Side-chain replacements in a minibinder against a bacterial cupin

The starting binder covered two parts of its target, a cupin domain-containing protein from Prosthecomicrobium hirschii. It paired a strand with an extended stretch near the target's amino terminus, and laid other strands over a patch of hydrophobic side chains flanked by arginines. All structures and effects on binding were computed, and none was measured.

Target: MSTPGVGPGRRPAILIDTVRRPGTGWAEDIRSCHHGAMTNLLDANLLDANLLDGCPDRPLADEIFSEILARDGMRIERIVSTGQATPAEAPWDQDHDEWVLLLAGSASLRLDGEADRILRPGDHAFIPARRRHWVLWTDPARPTVWLAVHWPPKSA

Starting binder, 85 residues: GEGEERLNIVVEEIEEEDKYIFRARVYRKSNGKLLMEKTIEFDKSYLDLDDATIEEIIYDEDNQIYYFFSKSGRPLMILDLNEIQ

Structure prediction before any mutation:
Amino acid sequence: MSTPGVGPGRRPAILIDTVRRPGTGWAEDIRSCHHGAMTNLLDANLLDANLLDGCPDRPLADEIFSEILARDGMRIERIVSTGQATPAEAPWDQDHDEWVLLLAGSASLRLDGEADRILRPGDHAFIPARRRHWVLWTDPARPTVWLAVHWPPKSA
Amino acid sequence: GEGEERLNIVVEEIEEEDKYIFRARVYRKSNGKLLMEKTIEFDKSYLDLDDATIEEIIYDEDNQIYYFFSKSGRPLMILDLNEIQ
């Protein structure tokens, strides 16, 4: 008996027998980024009330970085990824501390010397100054929205 | 346990002329009803065959999310069971 959905092609379908707990999935709809007028983001009107609005409706070549606030060396920015990843040969390596929160989508983060992490909406990470790091992948099927806070590290 | 639902998940790896396609279908085991379908496509110009084959499956049981990865760790399908209506 052939597996459902298997046609001429590469391999037999993968079959998983599992269980789920029907839950309060309504909270997930709140954490999805919604499409909106991209021109508002270009005007730096990201200070509109909701960081989950104004996401692109298709993948882009580059991530979108929008500054929310900069004060006294601290910067807060919104980052939108549409499937981009950090090249293996070009890690991030920055002179400031960073705290990052994932608001929508999903991603995997590698910090040099630590185990890789998969991030879901609500997950956050601290990235110390001068710690090399990579975003190994971002969700290939939906926008990923990050909130990033950067500040100078303590001096010795 | 209380409120638990048995599911069958079928994930297909489909090759078309210019694309690799992954399709997940989730069925209620008791009656065969299709509960959810998710499809993702990758242009072959950006993805070679070795990196377009599911080699590792990780289940995050607490969050009810299946991750389907290629050998290099590329996510080819992410299936969140909480999205079932």
């Amino acid at each position: 008996m052939s597996t459902p959905g298997v046609g001429p092609g590469r391999r037999p379908a993968i079959l998983i027998d599992t269980v789920r707990r029907p839950g309060t999935g309504w909270a997930e709809d709140i954490r999805s980024c919604h499409h909106g007028a991209m021109t508002n983001l270009l005007d730096a009107n990201l200070l509109d009330a909701n960081l989950l609005d104004g996401c692109p409706d298709r993948p882009l070549a580059d991530e979108i970085f929008s500054e929310i606030l900069a004060r006294d060396g601290m910067r807060i920015e919104r980052i939108v990824s549409t499937g981009q990843a950090t090249p293996a040969e070009a890690p991030w390596d920055q002179d400031h501390d960073e705290w990052v929160l994932l608001l929508a989508g999903s991603a995997s983060l590698r910090l040099d010397g630590e185990a890789d992490r998969i991030l879901r909406p609500g997950d956050h990470a601290f990235i110390p100054a001068r710690r090399r790091h990579w975003v190994l992948w971002t969700d290939p099927a939906r926008p990923t929205v990050w909130l990033a806070v950067h500040w100078p590290p303590k001096s010795a | 346990g209380e409120g638990e639902e048995r599911l069958n998940i079928v994930v297909e790896e489909i090759e078309e002329e210019d694309k690799y396609i992954f399709r997940a279908r989730v069925y209620r085991k008791s009656n065969g009803k299709l509960l959810m379908e998710k499809t993702i496509e990758f242009d072959k110009s950006y993805l070679d065959l070795d990196d377009a084959t599911i080699e590792e499956i990780i289940y995050d049981e607490d969050n009810q999310i299946y991750y389907f990865f290629s050998k290099s760790g590329r996510p080819l399908m992410i299936l969140d069971l909480n999205e079932i209506q």

Each mutant was compared with the working design, the best one up to that point. Replaced residues always belong to the binder, and the partners they touch belong to the target.

The first replacement was Tyr67 to Leu, on a strand where the ring lay against the target's Ile118 and Trp137. The mutant ranked far worse. No reliable binding arrangement emerged, perhaps because leucine, though hydrophobic, lacks the reach and flat face to cover both partners.

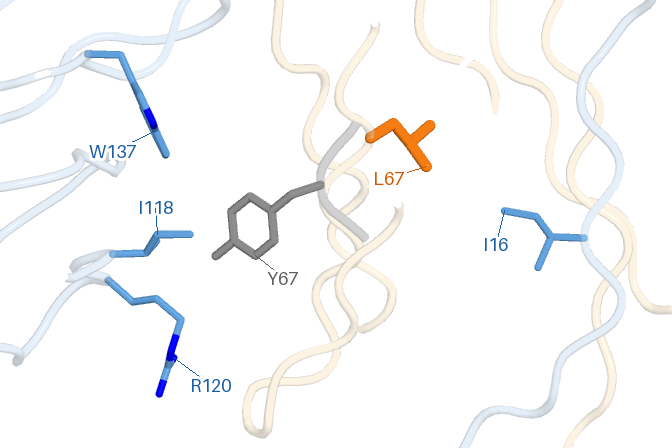
Tyr67 to Leu on the earlier pose, with the old side chain gray, the new one orange, and target Ile16, Ile118, Arg120 and Trp137 blue. Here and below, any dashes link polar atoms that lie close in one sampled model; some don't hold up in repeat predictions, and the text doesn't count them.

Arg6 to Lys, Lys29 to Arg and Phe42 to Leu came together. Both basic loop residues formed salt bridges with Asp17, Arg6 also touched Val19, and Phe42 rested on Pro140. Predicted binding was much weaker. The complex became uncertain despite the conserved charges, and no single replacement could be blamed.

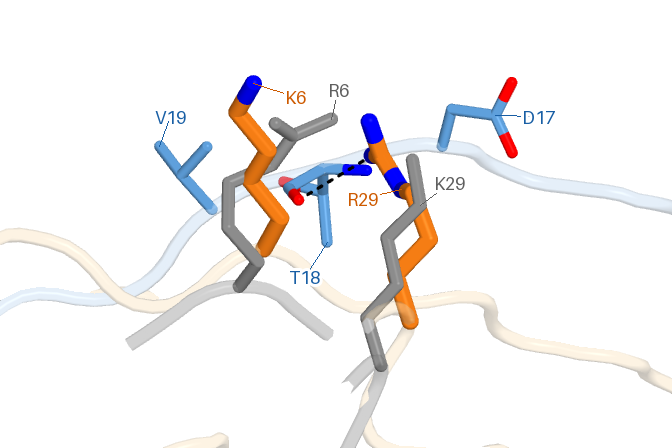
Arg6 to Lys and Lys29 to Arg near target Asp17, Thr18 and Val19.

Another mutant combined Glu15 to Phe, Leu49 to Phe and Phe68 to Ile. Only Phe68, on a strand, had a steady partner, Ile16. The combination ranked much worse and could not be placed dependably. Losing the ring may have mattered, but so may the new bulk elsewhere.

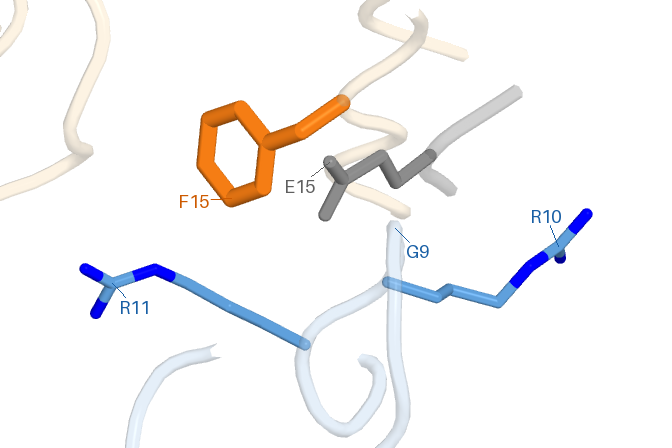
Glu15 to Phe near target Gly9, Arg10 and Arg11.

Arg6 to Tyr was tested alone, at the loop position touching Asp17 and Val19. This mutant was predicted to bind far more weakly. Its placement was unresolved. Tyrosine cannot form the salt bridge, a plausible cost, although the earlier lysine mutant had kept the charge and also fared poorly amid its other replacements.

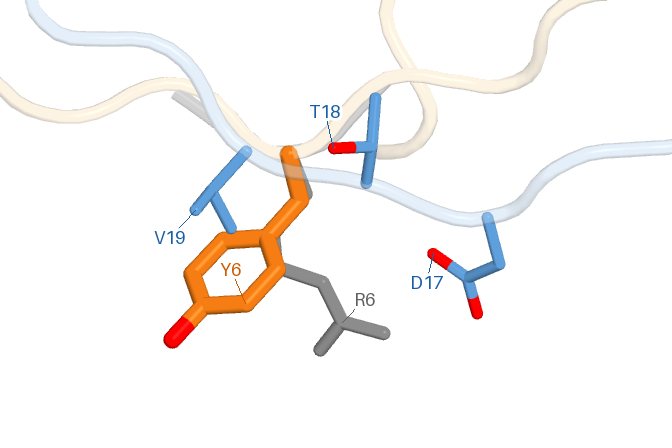
Arg6 to Tyr on the earlier pose, beside target Asp17, Thr18 and Val19.

Glu4 to Asp shortened an acidic loop residue that only grazed Arg20 and Arg21. The mutant ranked better and became the working design. Asp4 settled against Val19 and Arg21, while the binder's Ile57 gained contact with Ile14 and its Arg6 left Val19. The shorter side chain probably fitted closer to the target while keeping a charge suited to the nearby arginines.

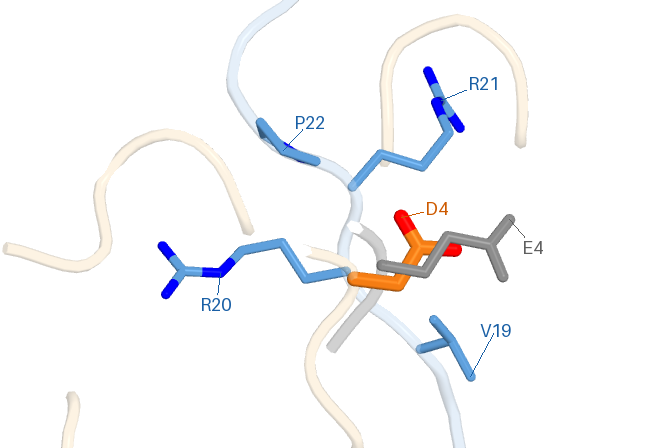
Glu4 to Asp beside target Val19, Arg20, Arg21 and Pro22.

Asp4 to Glu was then combined with Leu49 to Glu and Pro75 to Leu, all in loops. Asp4 touched Val19 and Arg21, Leu49 had no steady partner, and Pro75 lay on Trp137 and Pro140. The result ranked far worse, so Asp4 stayed. The binder shifted: Glu4 made a salt bridge with Arg21 but lost Val19, Glu49 found no partner, and Leu75 kept only Trp137. Undoing the earlier gain and leaving Pro140 may both have contributed.

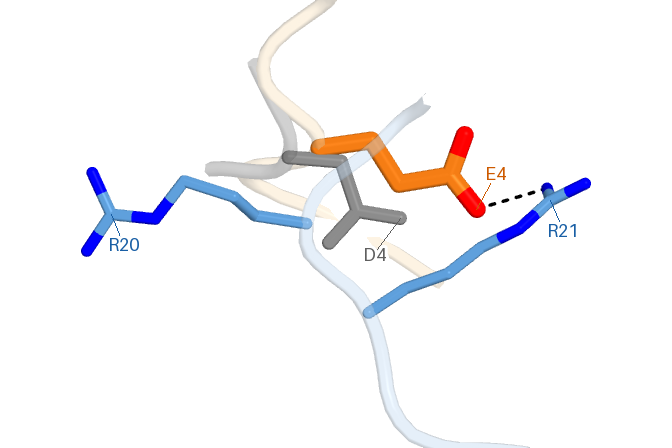
Asp4 to Glu near target Arg20 and Arg21, with the old binder laid onto the new pose.

Val11 to Thr, Glu12 to Ile and Asp60 to Ser followed. Val11 made a strand-pairing backbone hydrogen bond with Ile14, while Glu12 brushed Ala13 and Asp60 brushed Arg120. Binding was predicted to be much weaker. No trustworthy complex formed, and the old contacts did not explain why, since threonine can make the same backbone bond.

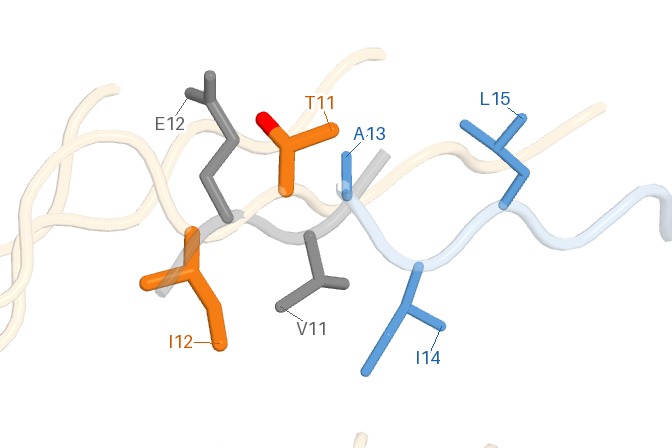
Val11 to Thr and Glu12 to Ile on the earlier pose, along target Ala13, Ile14 and Leu15.

The next mutant carried Arg6 to Ile, Asn8 to Lys and Pro75 to Val. Arg6 paired with Asp17, the strand residue Asn8 lightly touched Ile16 and Asp17, and Pro75 met Trp137 and Pro140. It ranked far below the working design. Its position was uncertain, and losing either the salt bridge or the rigid proline could have been responsible.

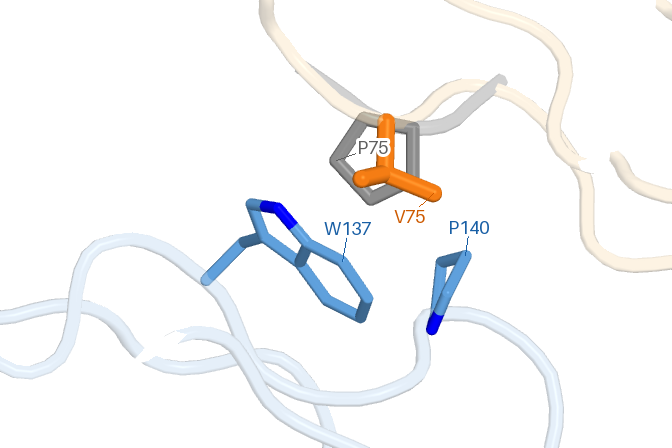
Pro75 to Val on the earlier pose, facing target Trp137 and Pro140.

Glu5 to Arg reversed the charge of a loop residue that held Arg20 through a backbone hydrogen bond and a salt bridge. Predicted binding weakened sharply. The binder found no clear placement, probably because attraction had become repulsion beside the target's arginines.

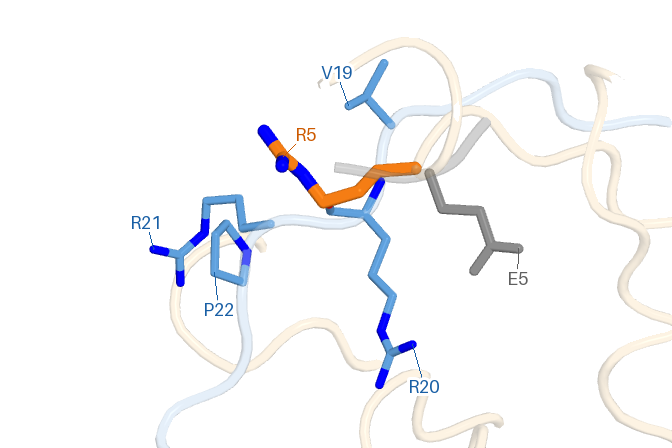
Glu5 to Arg near target Val19, Arg20, Arg21 and Pro22.

Tyr59 to Thr removed a ring from a strand position that scarcely reached Thr18 and Val19. The mutant ranked much worse. The complex was poorly defined, which such slight contacts did not explain; the ring may have supported the binder's own fold.

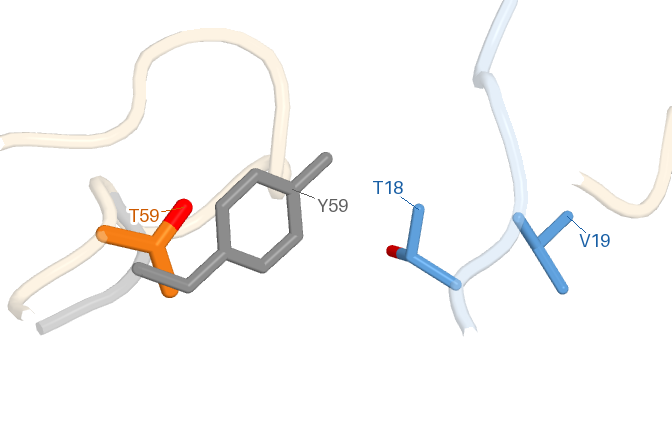
Tyr59 to Thr near target Thr18 and Val19.

Phe42 to Trp enlarged the strand residue resting on Pro140. This version was expected to bind far more weakly. It gave no credible arrangement. Since the mutant containing the smaller leucine had also ranked poorly, the site may suit phenylalanine's particular shape, though only tryptophan was tested alone.

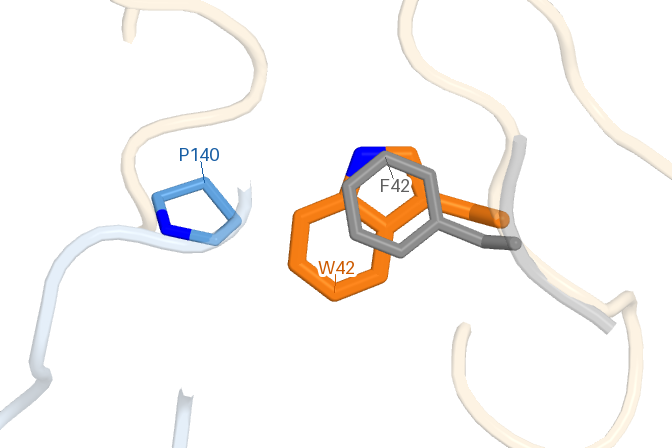
Phe42 to Trp beside target Pro140.

On the same strand, Ile40 to Phe altered a residue nestled against Pro140 and Ala141. The ranking was far worse. No convincing complex remained, suggesting too little room for a ring against this target loop.

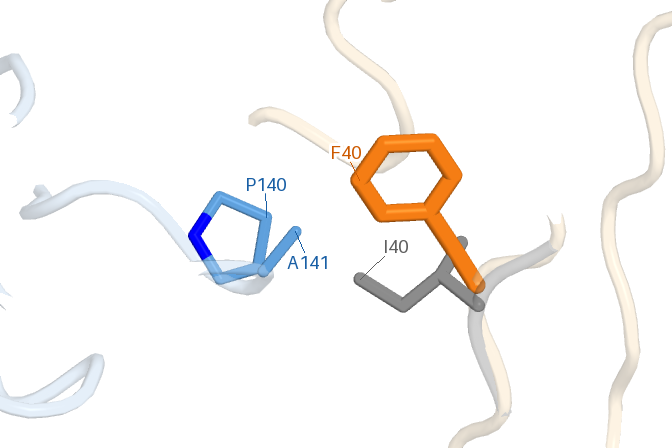
Ile40 to Phe on the earlier pose, beside target Pro140 and Ala141.

Ile78 to Lys put a charge at a strand position that leaned on Trp137. Much weaker binding was predicted. The binder's placement became doubtful, likely because lysine gave up compact hydrophobic contact and brought a charge that is costly to bury.

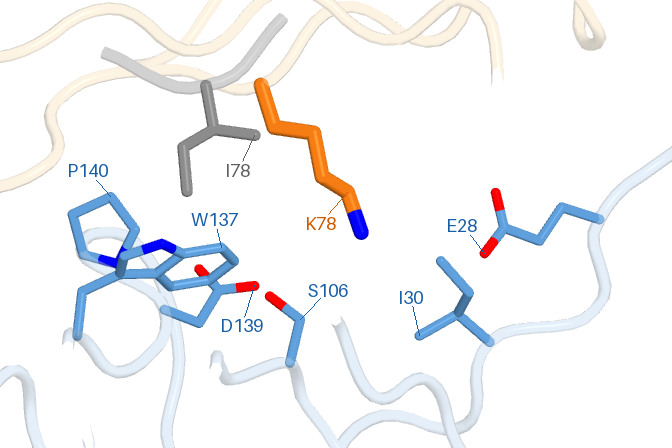
Ile78 to Lys among target Glu28, Ile30, Ser106, Trp137, Asp139 and Pro140.

Pro75 to Phe isolated the loop position touching Trp137 and Pro140. It too ranked far worse. No dependable complex was obtained. Together with the leucine and valine mutants, this suggested that proline's compact ring or its restraint of the backbone mattered more than hydrophobicity alone.

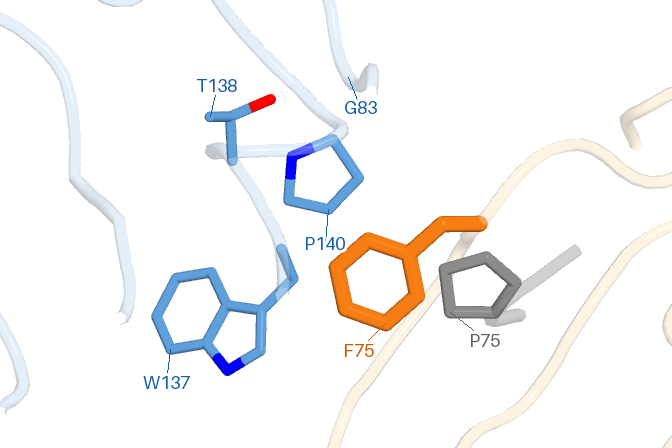
Pro75 to Phe near target Gly83, Trp137, Thr138 and Pro140.

Val10 to Glu, Tyr66 to Arg and Asp80 to Tyr changed three strands at once. Val10 touched Leu15, Tyr66 lay on Ile16 and Thr18 and hydrogen-bonded to the latter, and Asp80 formed a salt bridge with Arg31. The mutant was predicted to bind more tightly and became the working design, keeping all three replacements.

Glu10 and Arg66 had no steady partners. Tyr80, however, lay against Gly105 and Arg142 and hydrogen-bonded to Asp139 and to Ser106, including its backbone. The binder's Asp60 gained a salt bridge with Arg120, its Phe69 reached Ile118 and its Ile78 reached Asp139, while contacts with the target's Arg11, Ile14 and Ile16 were lost. A ring tipped with a hydroxyl plausibly suited these polar loops, but no mutant separated its contribution from the others.

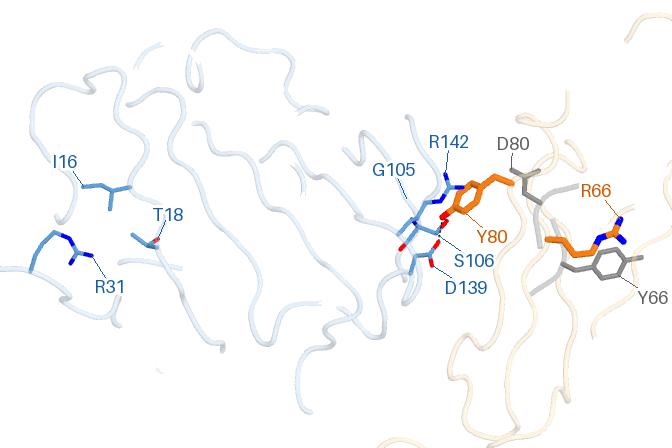
Asp80 to Tyr and Tyr66 to Arg with target Ile16, Thr18, Arg31, Gly105, Ser106, Asp139 and Arg142.

Glu83 to Tyr replaced a loop residue that formed a salt bridge with Arg142. The mutant ranked much worse than the working design. It could not be positioned reliably, which suggested that a neutral ring was a poor substitute for the negative charge.

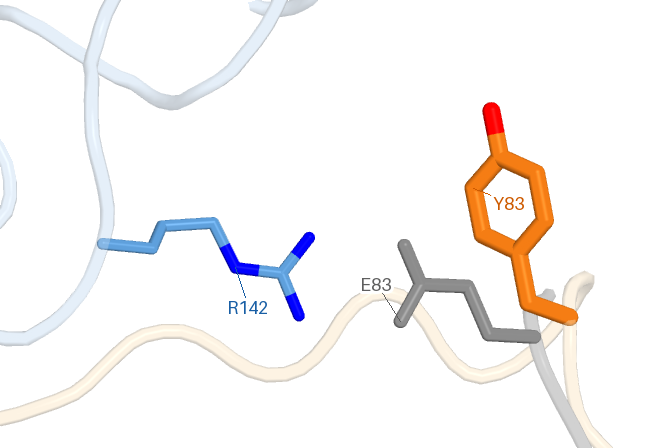
Glu83 to Tyr on the earlier pose, beside target Arg142.

The best design overall carried Glu4 to Asp, Val10 to Glu, Tyr66 to Arg and Asp80 to Tyr, and ranked far better than the starting binder.

Final binder: GEGDERLNIEVEEIEEEDKYIFRARVYRKSNGKLLMEKTIEFDKSYLDLDDATIEEIIYDEDNQIRYFFSKSGRPLMILYLNEIQ

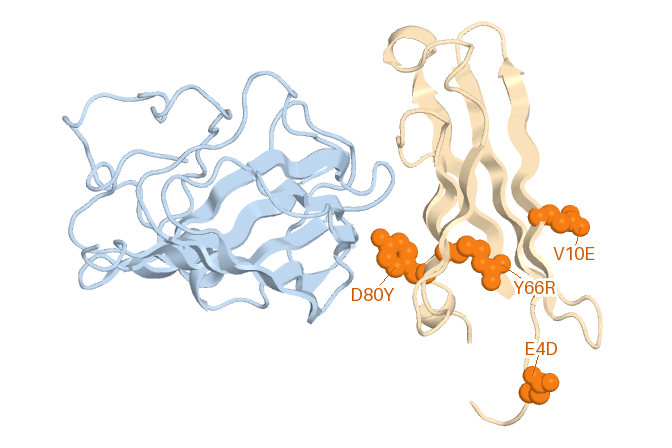
The final complex, with the target pale blue, the binder pale orange and side chains that differ from the start as orange spheres.

Its confidently modelled interface centred on the target's Ile118, Trp137 and neighbouring loops, rather than on the amino-terminal stretch. There the predictions favored closely fitted hydrophobic side chains on the binder: Tyr67 and Phe69 over Ile118 and Trp137, Ile78 and Pro75 against Trp137, and Ile40, Phe42 and Pro75 around Pro140. At the rim they favored acids, with Asp60 and Asp62 facing Arg120 and Glu83 facing Arg142. Tyr80 supplied hydrogen bonds to Ser106 and Asp139, though it was tested only in combination.

The predictions argued against a smaller side chain at binder position 67, larger ones at 40, 42 or 75, a positive charge at 78, and loss of the acid at 83. Before the interface narrowed, they also favored keeping Asp4, Glu5, Arg6 and Tyr59 near the target's amino-terminal stretch.